Designing a minibinder against a Branchiostoma fibrinogen C-terminal domain

The target is a fibrinogen C-terminal domain-containing protein from the lancelet Branchiostoma, and the sequence used may be just one domain of it.

Target sequence: MYELRVDLEDFEGNSAYAKYSTFRVEDELHRYKLTVGGFSGTAGDSMTRHSSMFFSTKDRDNDASSSHCSQTYKGAWWYDSCHSSNLNGLYLVGAHVSHADGVNWGEWKGHYYSLKHTEMKIRPH

Starting minibinder, 73 residues: MSDDEWLAILRDFPVQLDDGSIEQYFELALYDEDGELIDSATAPQKNRSKAIAILRRILQSDEPPEFDLKDLQ

Here is the predicted structure of the unmutated complex.
């Protein structure tokens, strides 16, 4: 039983976080299926939507979309169709005109703002 | 585990390459139950699924991690 904490920082000196009291990842045979739940925090919930999704990379499309979300949004994540969070996306330094391909946490700064710092942290719960 | 002690931290950061382009990298840092760093490594974004595999094995183990962070490379 493990919890996940995500820490976020923008370029204006603001920070926010999200905590998930349930965090599990299945093995490669199950394409690293995510289980995440029990949200709390100040950043808004941009990860519960991704629960039960598989992990996609630019060379391995396991998303819930007919398109290749990882190639479109430039990250490696548990994409559905496609995301509300994209923490390993392009480092576009704050506001950007391109859609949702930055380092985004949609419920906090939206899909047109690329964050300054992000961390995913895991511990027993 | 209490306070802010974490067994694993995955953080993302940009790297400017020799040609001036920006590529996302990540660092995976692993800690023991006393909060002491066991090991850390960095890798480009394309290797992130390998970091997820390592995190999964850590979450399933009752013993010290039995993996080699060189696998991230």
């Amino acid at each position: 039983m493990y919890e996940l904490r995500v820490d976020l920082e923008d370029f204006e000196g603001n920070s926010a976080y999200a905590k998930y009291s349930t965090f599990r990842v299945e093995d490669e045979l199950h394409r690293y299926k995510l289980t995440v739940g029990g949200f709390s925090g100040t950043a808004g919930d941009s990860m519960t939507r991704h629960s039960s999704m598989f992990f996609s990379t630019k060379d391995r499309d396991n998303d819930a979309s007919s398109s290749h979300c990882s190639q479109t949004y430039k990250g490696a994540w548990w994409y559905d169709s496609c995301h509300s969070s994209n923490l390993n996306g392009l480092y576009l330094v704050g506001a950007h005109v391109s859609h949702a391909d930055g380092v985004n946490w949609g419920e906090w700064k939206g899909h047109y703002y690329s964050l300054k710092h992000t961390e995913m942290k895991i511990r027993p719960h | 585990m209490s306070d802010d002690e974490w067994l694993a931290i995955l953080r993302d950061f940009p790297v400017q390459l020799d040609d001036g382009s920006i590529e996302q990298y990540f660092e995976l840092a692993l800690y023991d139950e006393d909060g002491e760093l066991i090991d850390s490594a960095t890798a480009p974004q394309k290797n992130r699924s390998k970091a997820i595999a390592i995190l999964r094995r850590i979450l399933q183990s009752d013993e010290p991690p039995e993996f080699d962070l060189k696998d991230l490379q």

The target's site includes a strand running through Thr118, Met120 and Ile122, and a neighboring surface bearing Tyr2, Phe23, Tyr32, Phe55 and Trp78. The starting binder lays its first strand alongside the target's strand and its helix across that surface. All structures and binding outcomes here are computer predictions, with nothing measured. Each mutant is built on the best design so far, and its replacements are in the binder.

1. Q: Would the I9M mutant be predicted to bind less well than the best design so far? A: No, about as well. In the binder's first strand, Ile9 rests against target Lys121. The longer methionine also reaches target Glu119, while Leu10 loses its packing on target Met120 and Asp12 its hydrogen bond to target Thr118. Either hydrophobic side chain seems to serve, and Ile9 stays.

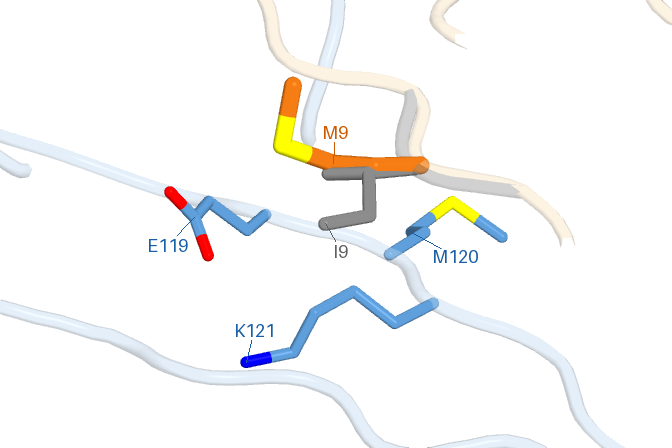
I9M beside target Glu119, Met120 and Lys121, with the old side chain gray, the new one orange and target residues blue. Here and below, any dashes link polar atoms that lie close in one sampled model; the text counts only contacts that most of the models share.

2. Q: True or false: L7E+Q24G strengthens predicted binding. A: False; it gets weaker. Leu7, in the first strand, packs against target Tyr2 and Pro124 and pairs its backbone with target Ile122. Gln24, in the second strand, lies against target Tyr91. The mutant cannot be placed reliably on the target. A charge beside nonpolar groups or a flexible glycine within a strand could be responsible, and neither replacement is kept.

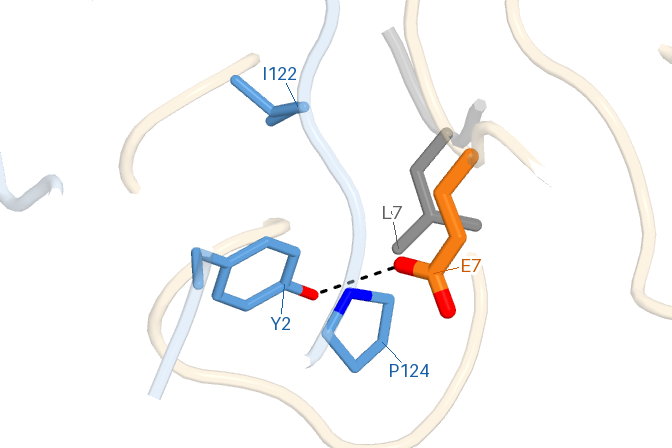
L7E with target Tyr2, Ile122 and Pro124.

3. Q: Does the L10E mutant retain less predicted affinity than the best design so far? A: Yes, far less. Leu10 sits midway along the first strand, hydrogen-bonding backbone to backbone with target Met120 and packing against it. With glutamate, no dependable binding arrangement emerges. Burying a carboxylate here probably costs too much, so the leucine remains.

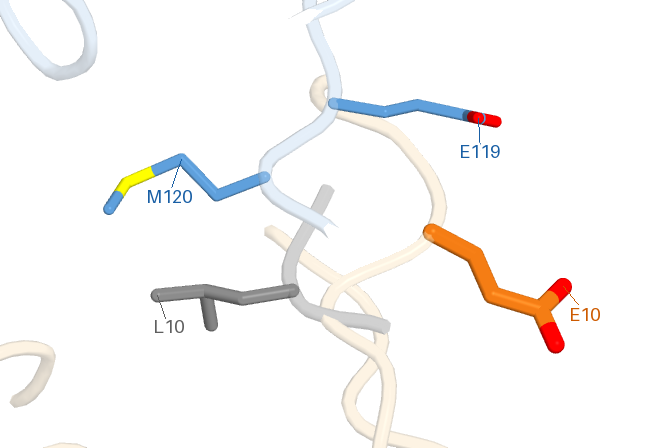
L10E, with the mutant laid onto the earlier design's pose, near target Glu119 and Met120.

4. Q: Is the L10R mutant a stronger or weaker predicted binder than the best design so far? A: Much weaker. Arginine also leaves the binder's placement uncertain and is discarded. Since both signs of charge fare badly, position 10 appears to need a nonpolar side chain, whether for the interface or for the binder's own fold.

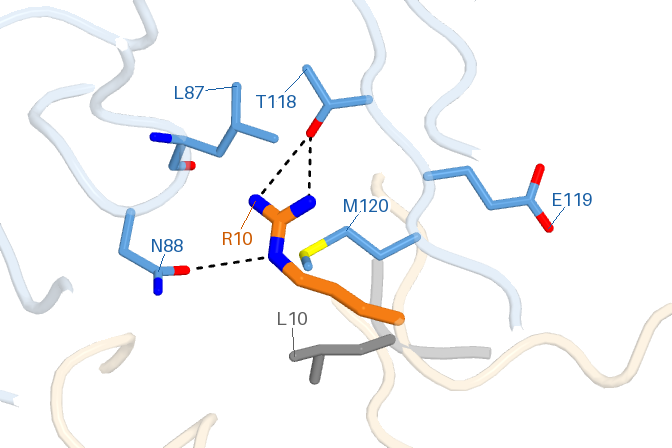
L10R among target Leu87, Asn88, Thr118, Glu119 and Met120.

5. Q: Would switching to L7S+R48F improve predicted binding? A: Yes, an improvement. Ser7 keeps the backbone bond to target Ile122 but gives up leucine's packing on target Tyr2 and Pro124. In the helix, Arg48 touches target Phe55, Ala76 and Asn88, hydrogen-bonding to the last; Phe48 simply packs on target Phe55 and Asn88. Elsewhere, Asp3 loses a hydrogen bond to target Arg123, and Leu10 its packing on target Met120. An aromatic ring may suit this patch better than a charge, though either replacement could drive the gain. Both are carried forward.

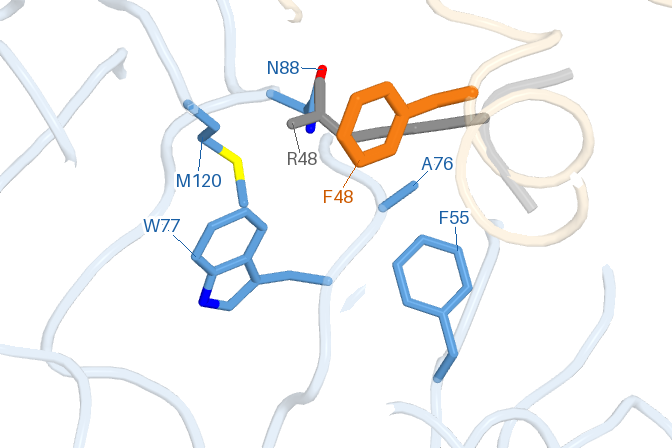
R48F with target Phe55, Ala76, Trp77, Asn88 and Met120.

6. Q: In what direction, if any, would Q45H+R56S move predicted binding? A: It stays about level. In the loop before the helix, His45 still touches target Asn88 but lacks glutamine's hydrogen bond to its backbone. Helix residue Arg56 lies along target Val25, Glu26 and Asp27, whereas serine touches target Val25 and Tyr32. Neither the bond nor the long basic side chain looks essential, unless the effects cancel. The pair is set aside.

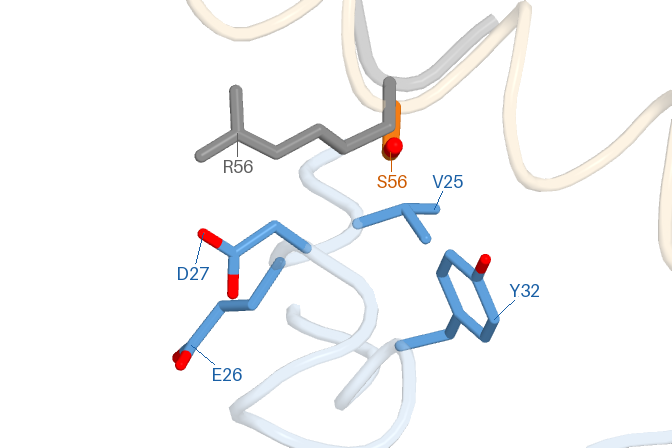
R56S near target Val25, Glu26, Asp27 and Tyr32.

7. Q: Would A8I+A53S be expected to bind less well than the best design so far? A: Yes, far less well. Ala8 both packs on target Ile122 and pairs with its backbone; isoleucine keeps only the pairing. Ser53, in the helix, touches target Tyr32 as alanine does. A few contacts appear elsewhere, but Trp6 comes away from target Arg5, Lys121 and Ile122. The branched side chain may crowd the paired strands, although the serine cannot be excluded. Both alanines stay.

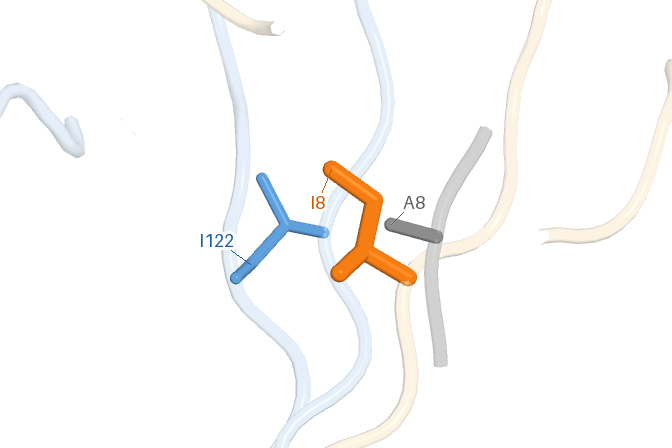
A8I beside target Ile122.

8. Q: True or false: R56A+L59I strengthens predicted binding. A: True, it improves. Ala56 trades arginine's contacts with target Glu26 and Asp27 for target Tyr32, keeping target Val25. Farther along the helix, Ile59 meets the same target residues as leucine: Tyr2, Phe23, Arg24, Val25 and Ile122. Alanine favors helices, and isoleucine may fit this largely hydrophobic patch more snugly, but the contacts do not settle which matters. Both replacements are adopted.

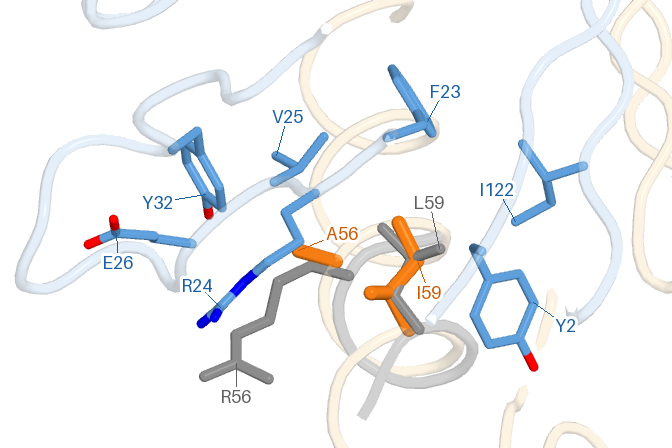
R56A+L59I with target Tyr2, Phe23, Arg24, Val25, Glu26, Tyr32 and Ile122.

9. Q: Does E5D retain less predicted affinity than the best design so far? A: No, about the same. In the binder's opening loop, either acid only grazes target Arg123. Shortening so peripheral a side chain apparently matters little, and Glu5 stays.

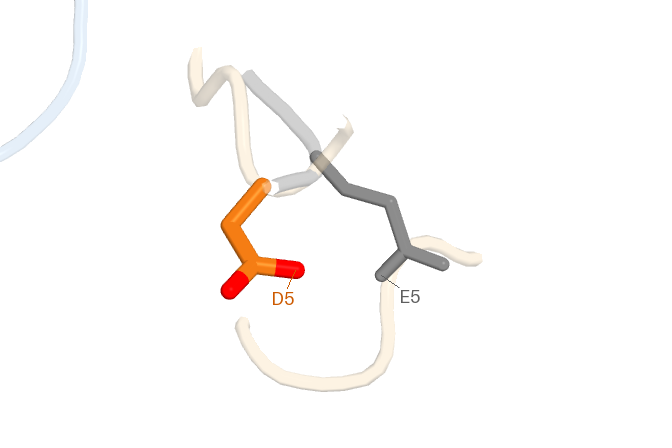
E5D, with no target residue close enough to draw.

10. Q: Is L10E+A53Y a stronger or weaker predicted binder than the best design so far? A: Far weaker. Tyr53 keeps alanine's contact with target Tyr32, but Glu10 loses the backbone bond to target Met120, and Ser7 and Ala8 lose theirs to target Ile122. The strands come unpaired, and binder Glu27 ends up near the like charge of target Glu119. Given its earlier showing alone, L10E is the likely cause. The mutant is dropped.

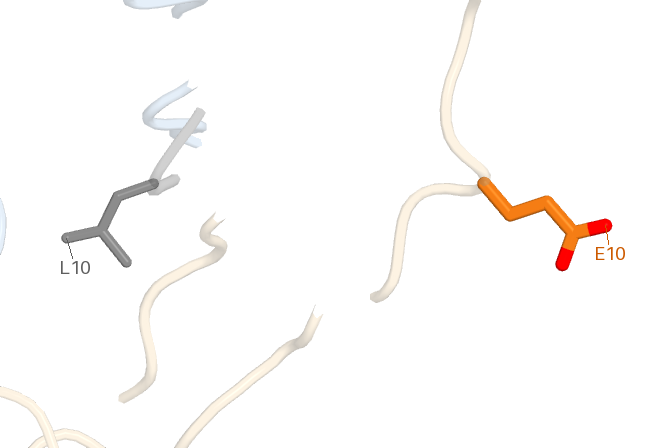
L10E, with the old binder laid onto the new pose and no target residue close enough to draw.

11. Q: Would moving to W6Y+A8Q improve predicted binding? A: No, it is a large setback. Just before the first strand, Tyr6 touches the same target residues as tryptophan: Arg5, Lys121, Ile122 and Arg123. Gln8 keeps alanine's contacts with target Ile122, while Asp12 loses packing and a hydrogen bond at target Thr118. These changes hardly explain so large a drop, but this is another poor result with a larger residue at position 8, suggesting limited room. Neither replacement is retained.

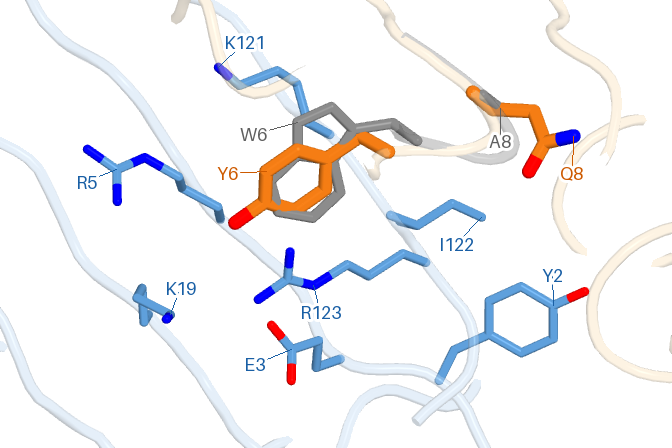
W6Y+A8Q with target Tyr2, Glu3, Arg5, Lys19, Lys121, Ile122 and Arg123.

12. Q: Which way, if any, would W6F move predicted binding? A: Neither way, to speak of. Phenylalanine covers the same target residues as tryptophan, though Asp62 loses a hydrogen bond to target Tyr2. A smaller ring seems sufficient against the long target side chains here, which casts more suspicion on A8Q in the previous mutant without clearing tyrosine's hydroxyl. Trp6 stays.

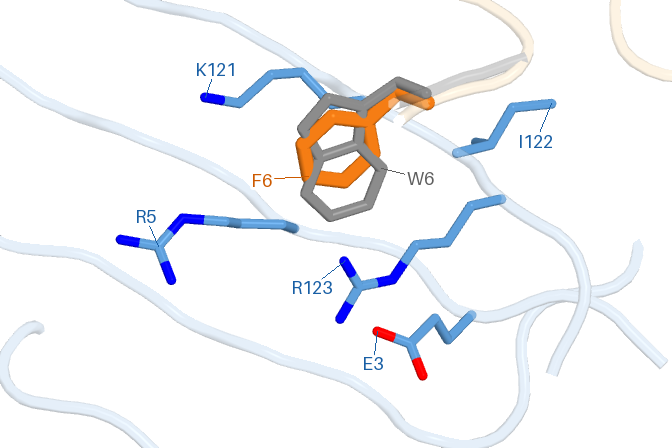
W6F with target Glu3, Arg5, Lys121, Ile122 and Arg123.

13. Q: Would A53M be predicted to bind less well than the best design so far? A: No, about equally well. Methionine touches target Tyr32 as alanine does. Ile52 loses that contact, while Leu55 gains one with target Ile122. Position 53 seems to accept extra length without profiting from it, so alanine remains.

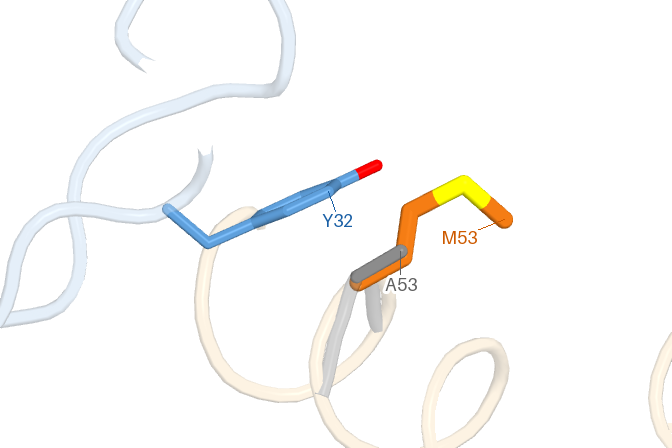
A53M beside target Tyr32.

14. Q: True or false: I58L strengthens predicted binding. A: False; it is essentially unchanged. Ile58, late in the helix, packs against target Tyr2, whereas leucine only brushes target Tyr2 and Ile122. This contact probably contributes little, and the replacement is not kept.

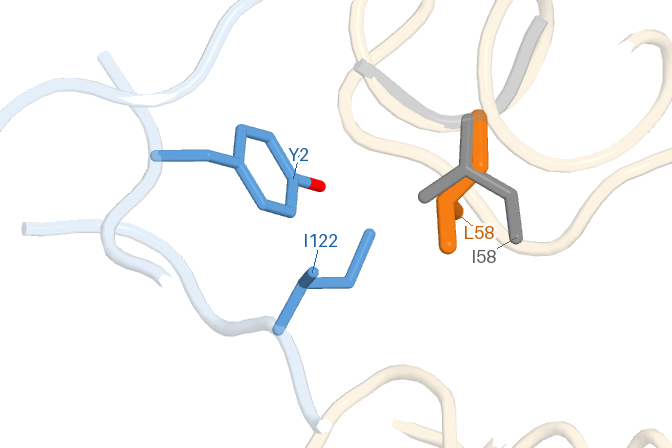
I58L near target Tyr2 and Ile122.

15. Q: Does S49Y+I52V retain less predicted affinity than the best design so far? A: No, roughly as much. In the helix, Tyr49 meets target Phe55 as serine does, and Val52 keeps isoleucine's contacts with target Tyr32, Phe55 and Trp78. Phe48 loses touch with target Trp77, while Leu55 reaches target Ile122. The aromatic patch appears to tolerate this redistribution of bulk, but the original pair stays.

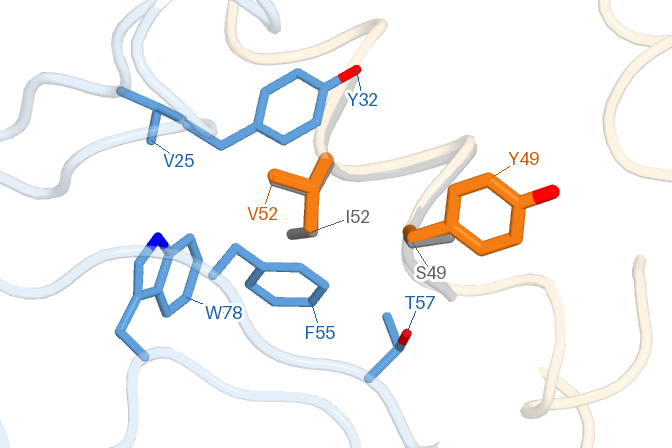
S49Y+I52V with target Val25, Tyr32, Phe55, Thr57 and Trp78.

16. Q: Is E23R a stronger or weaker predicted binder than the best design so far? A: Stronger. Neither glutamate nor arginine at this second-strand position makes lasting contact with the target. Its neighbor Gln24, however, gains hydrogen bonds to the backbone of target Gly89 and Tyr91, and packs on target Leu90. The benefit seems indirect, perhaps because reversing the charge helps the strand settle against that target loop. E23R is carried forward.

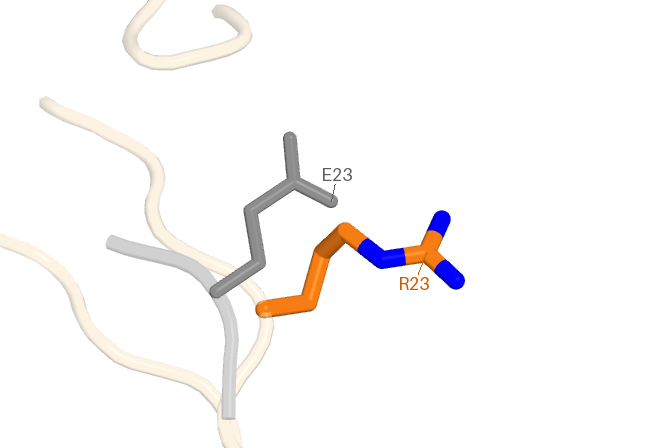
E23R, with no target residue close enough to draw.

17. Q: Would switching to E5D+S61N improve predicted binding? A: No, it is a sideways step. Asp5, like glutamate, only skims target Arg123, and position 61 at the helix's end has no consistent target contact as serine or asparagine. Such conservative changes at the margins probably leave the interface undisturbed. Neither is adopted.

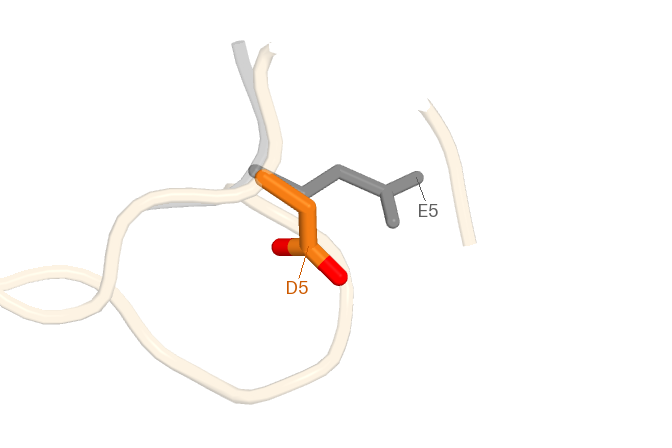
E5D, with no target residue near enough to be shown.

18. Q: In what direction, if any, would D12I+S49A move predicted binding? A: Downward. In the first strand, Ile12 keeps the backbone pairing with target Thr118 and touches target Leu87, but loses aspartate's additional hydrogen bond and packing at that threonine. Ala49 still meets target Phe55. Gln45 gains a hydrogen bond to target Asn88, while Gln24 loses its packing on target Leu90 and its bond to target Tyr91. The lost polar contacts are a plausible cause, though the replacements are not separated. Both are left out.

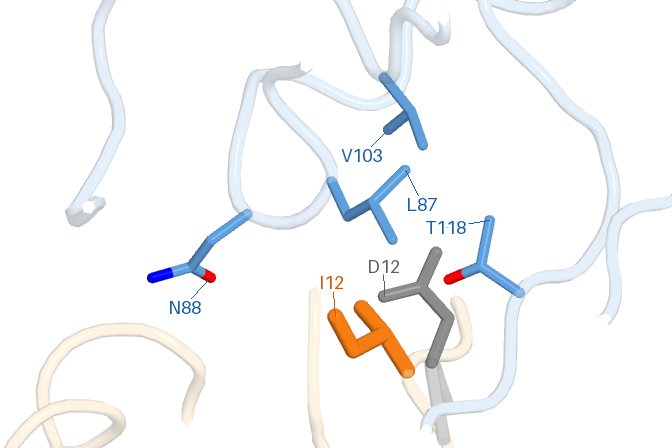
D12I with target Leu87, Asn88, Val103 and Thr118.

The best design overall is mutant 16, which carries L7S+E23R+R48F+R56A+L59I. It is predicted to bind far better than the start, with a confidently modelled interface.

Final sequence: MSDDEWSAILRDFPVQLDDGSIRQYFELALYDEDGELIDSATAPQKNFSKAIAILARIIQSDEPPEFDLKDLQ

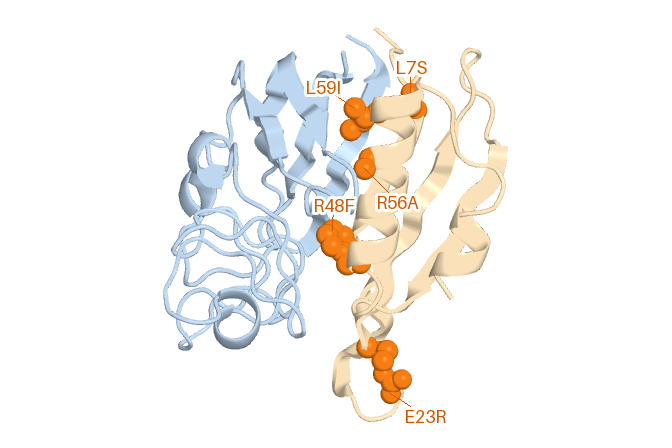
The whole final complex, with the target pale blue, the binder pale orange and side chains that differ from the start as orange spheres.

For this target, the predictions favor a binder strand that pairs through positions 7, 8, 10 and 12 with the backbone of target Ile122, Met120 and Thr118. They favor leucine at 10 and, on evidence from paired replacements, a small alanine at 8 and a hydrogen-bonding aspartate at 12. Tryptophan or phenylalanine serves at 6.

Along the helix, the preferred designs place Phe48 and Ile52 against the aromatic patch around target Phe55, a small Ala56 by target Val25, and Ile59 against target Tyr2, Phe23 and Ile122. The gains involving 48, 56 and 59 come from pairs, so individual credit is uncertain. Arg23 is favored on its own, apparently by helping Gln24 bond to the target loop from Gly89 to Tyr91.

Above all, the predictions argue against a charge at binder position 10. More tentatively, they discourage bulk at 8, a hydrophobic replacement at 12, and glutamate at 7 combined with glycine at 24.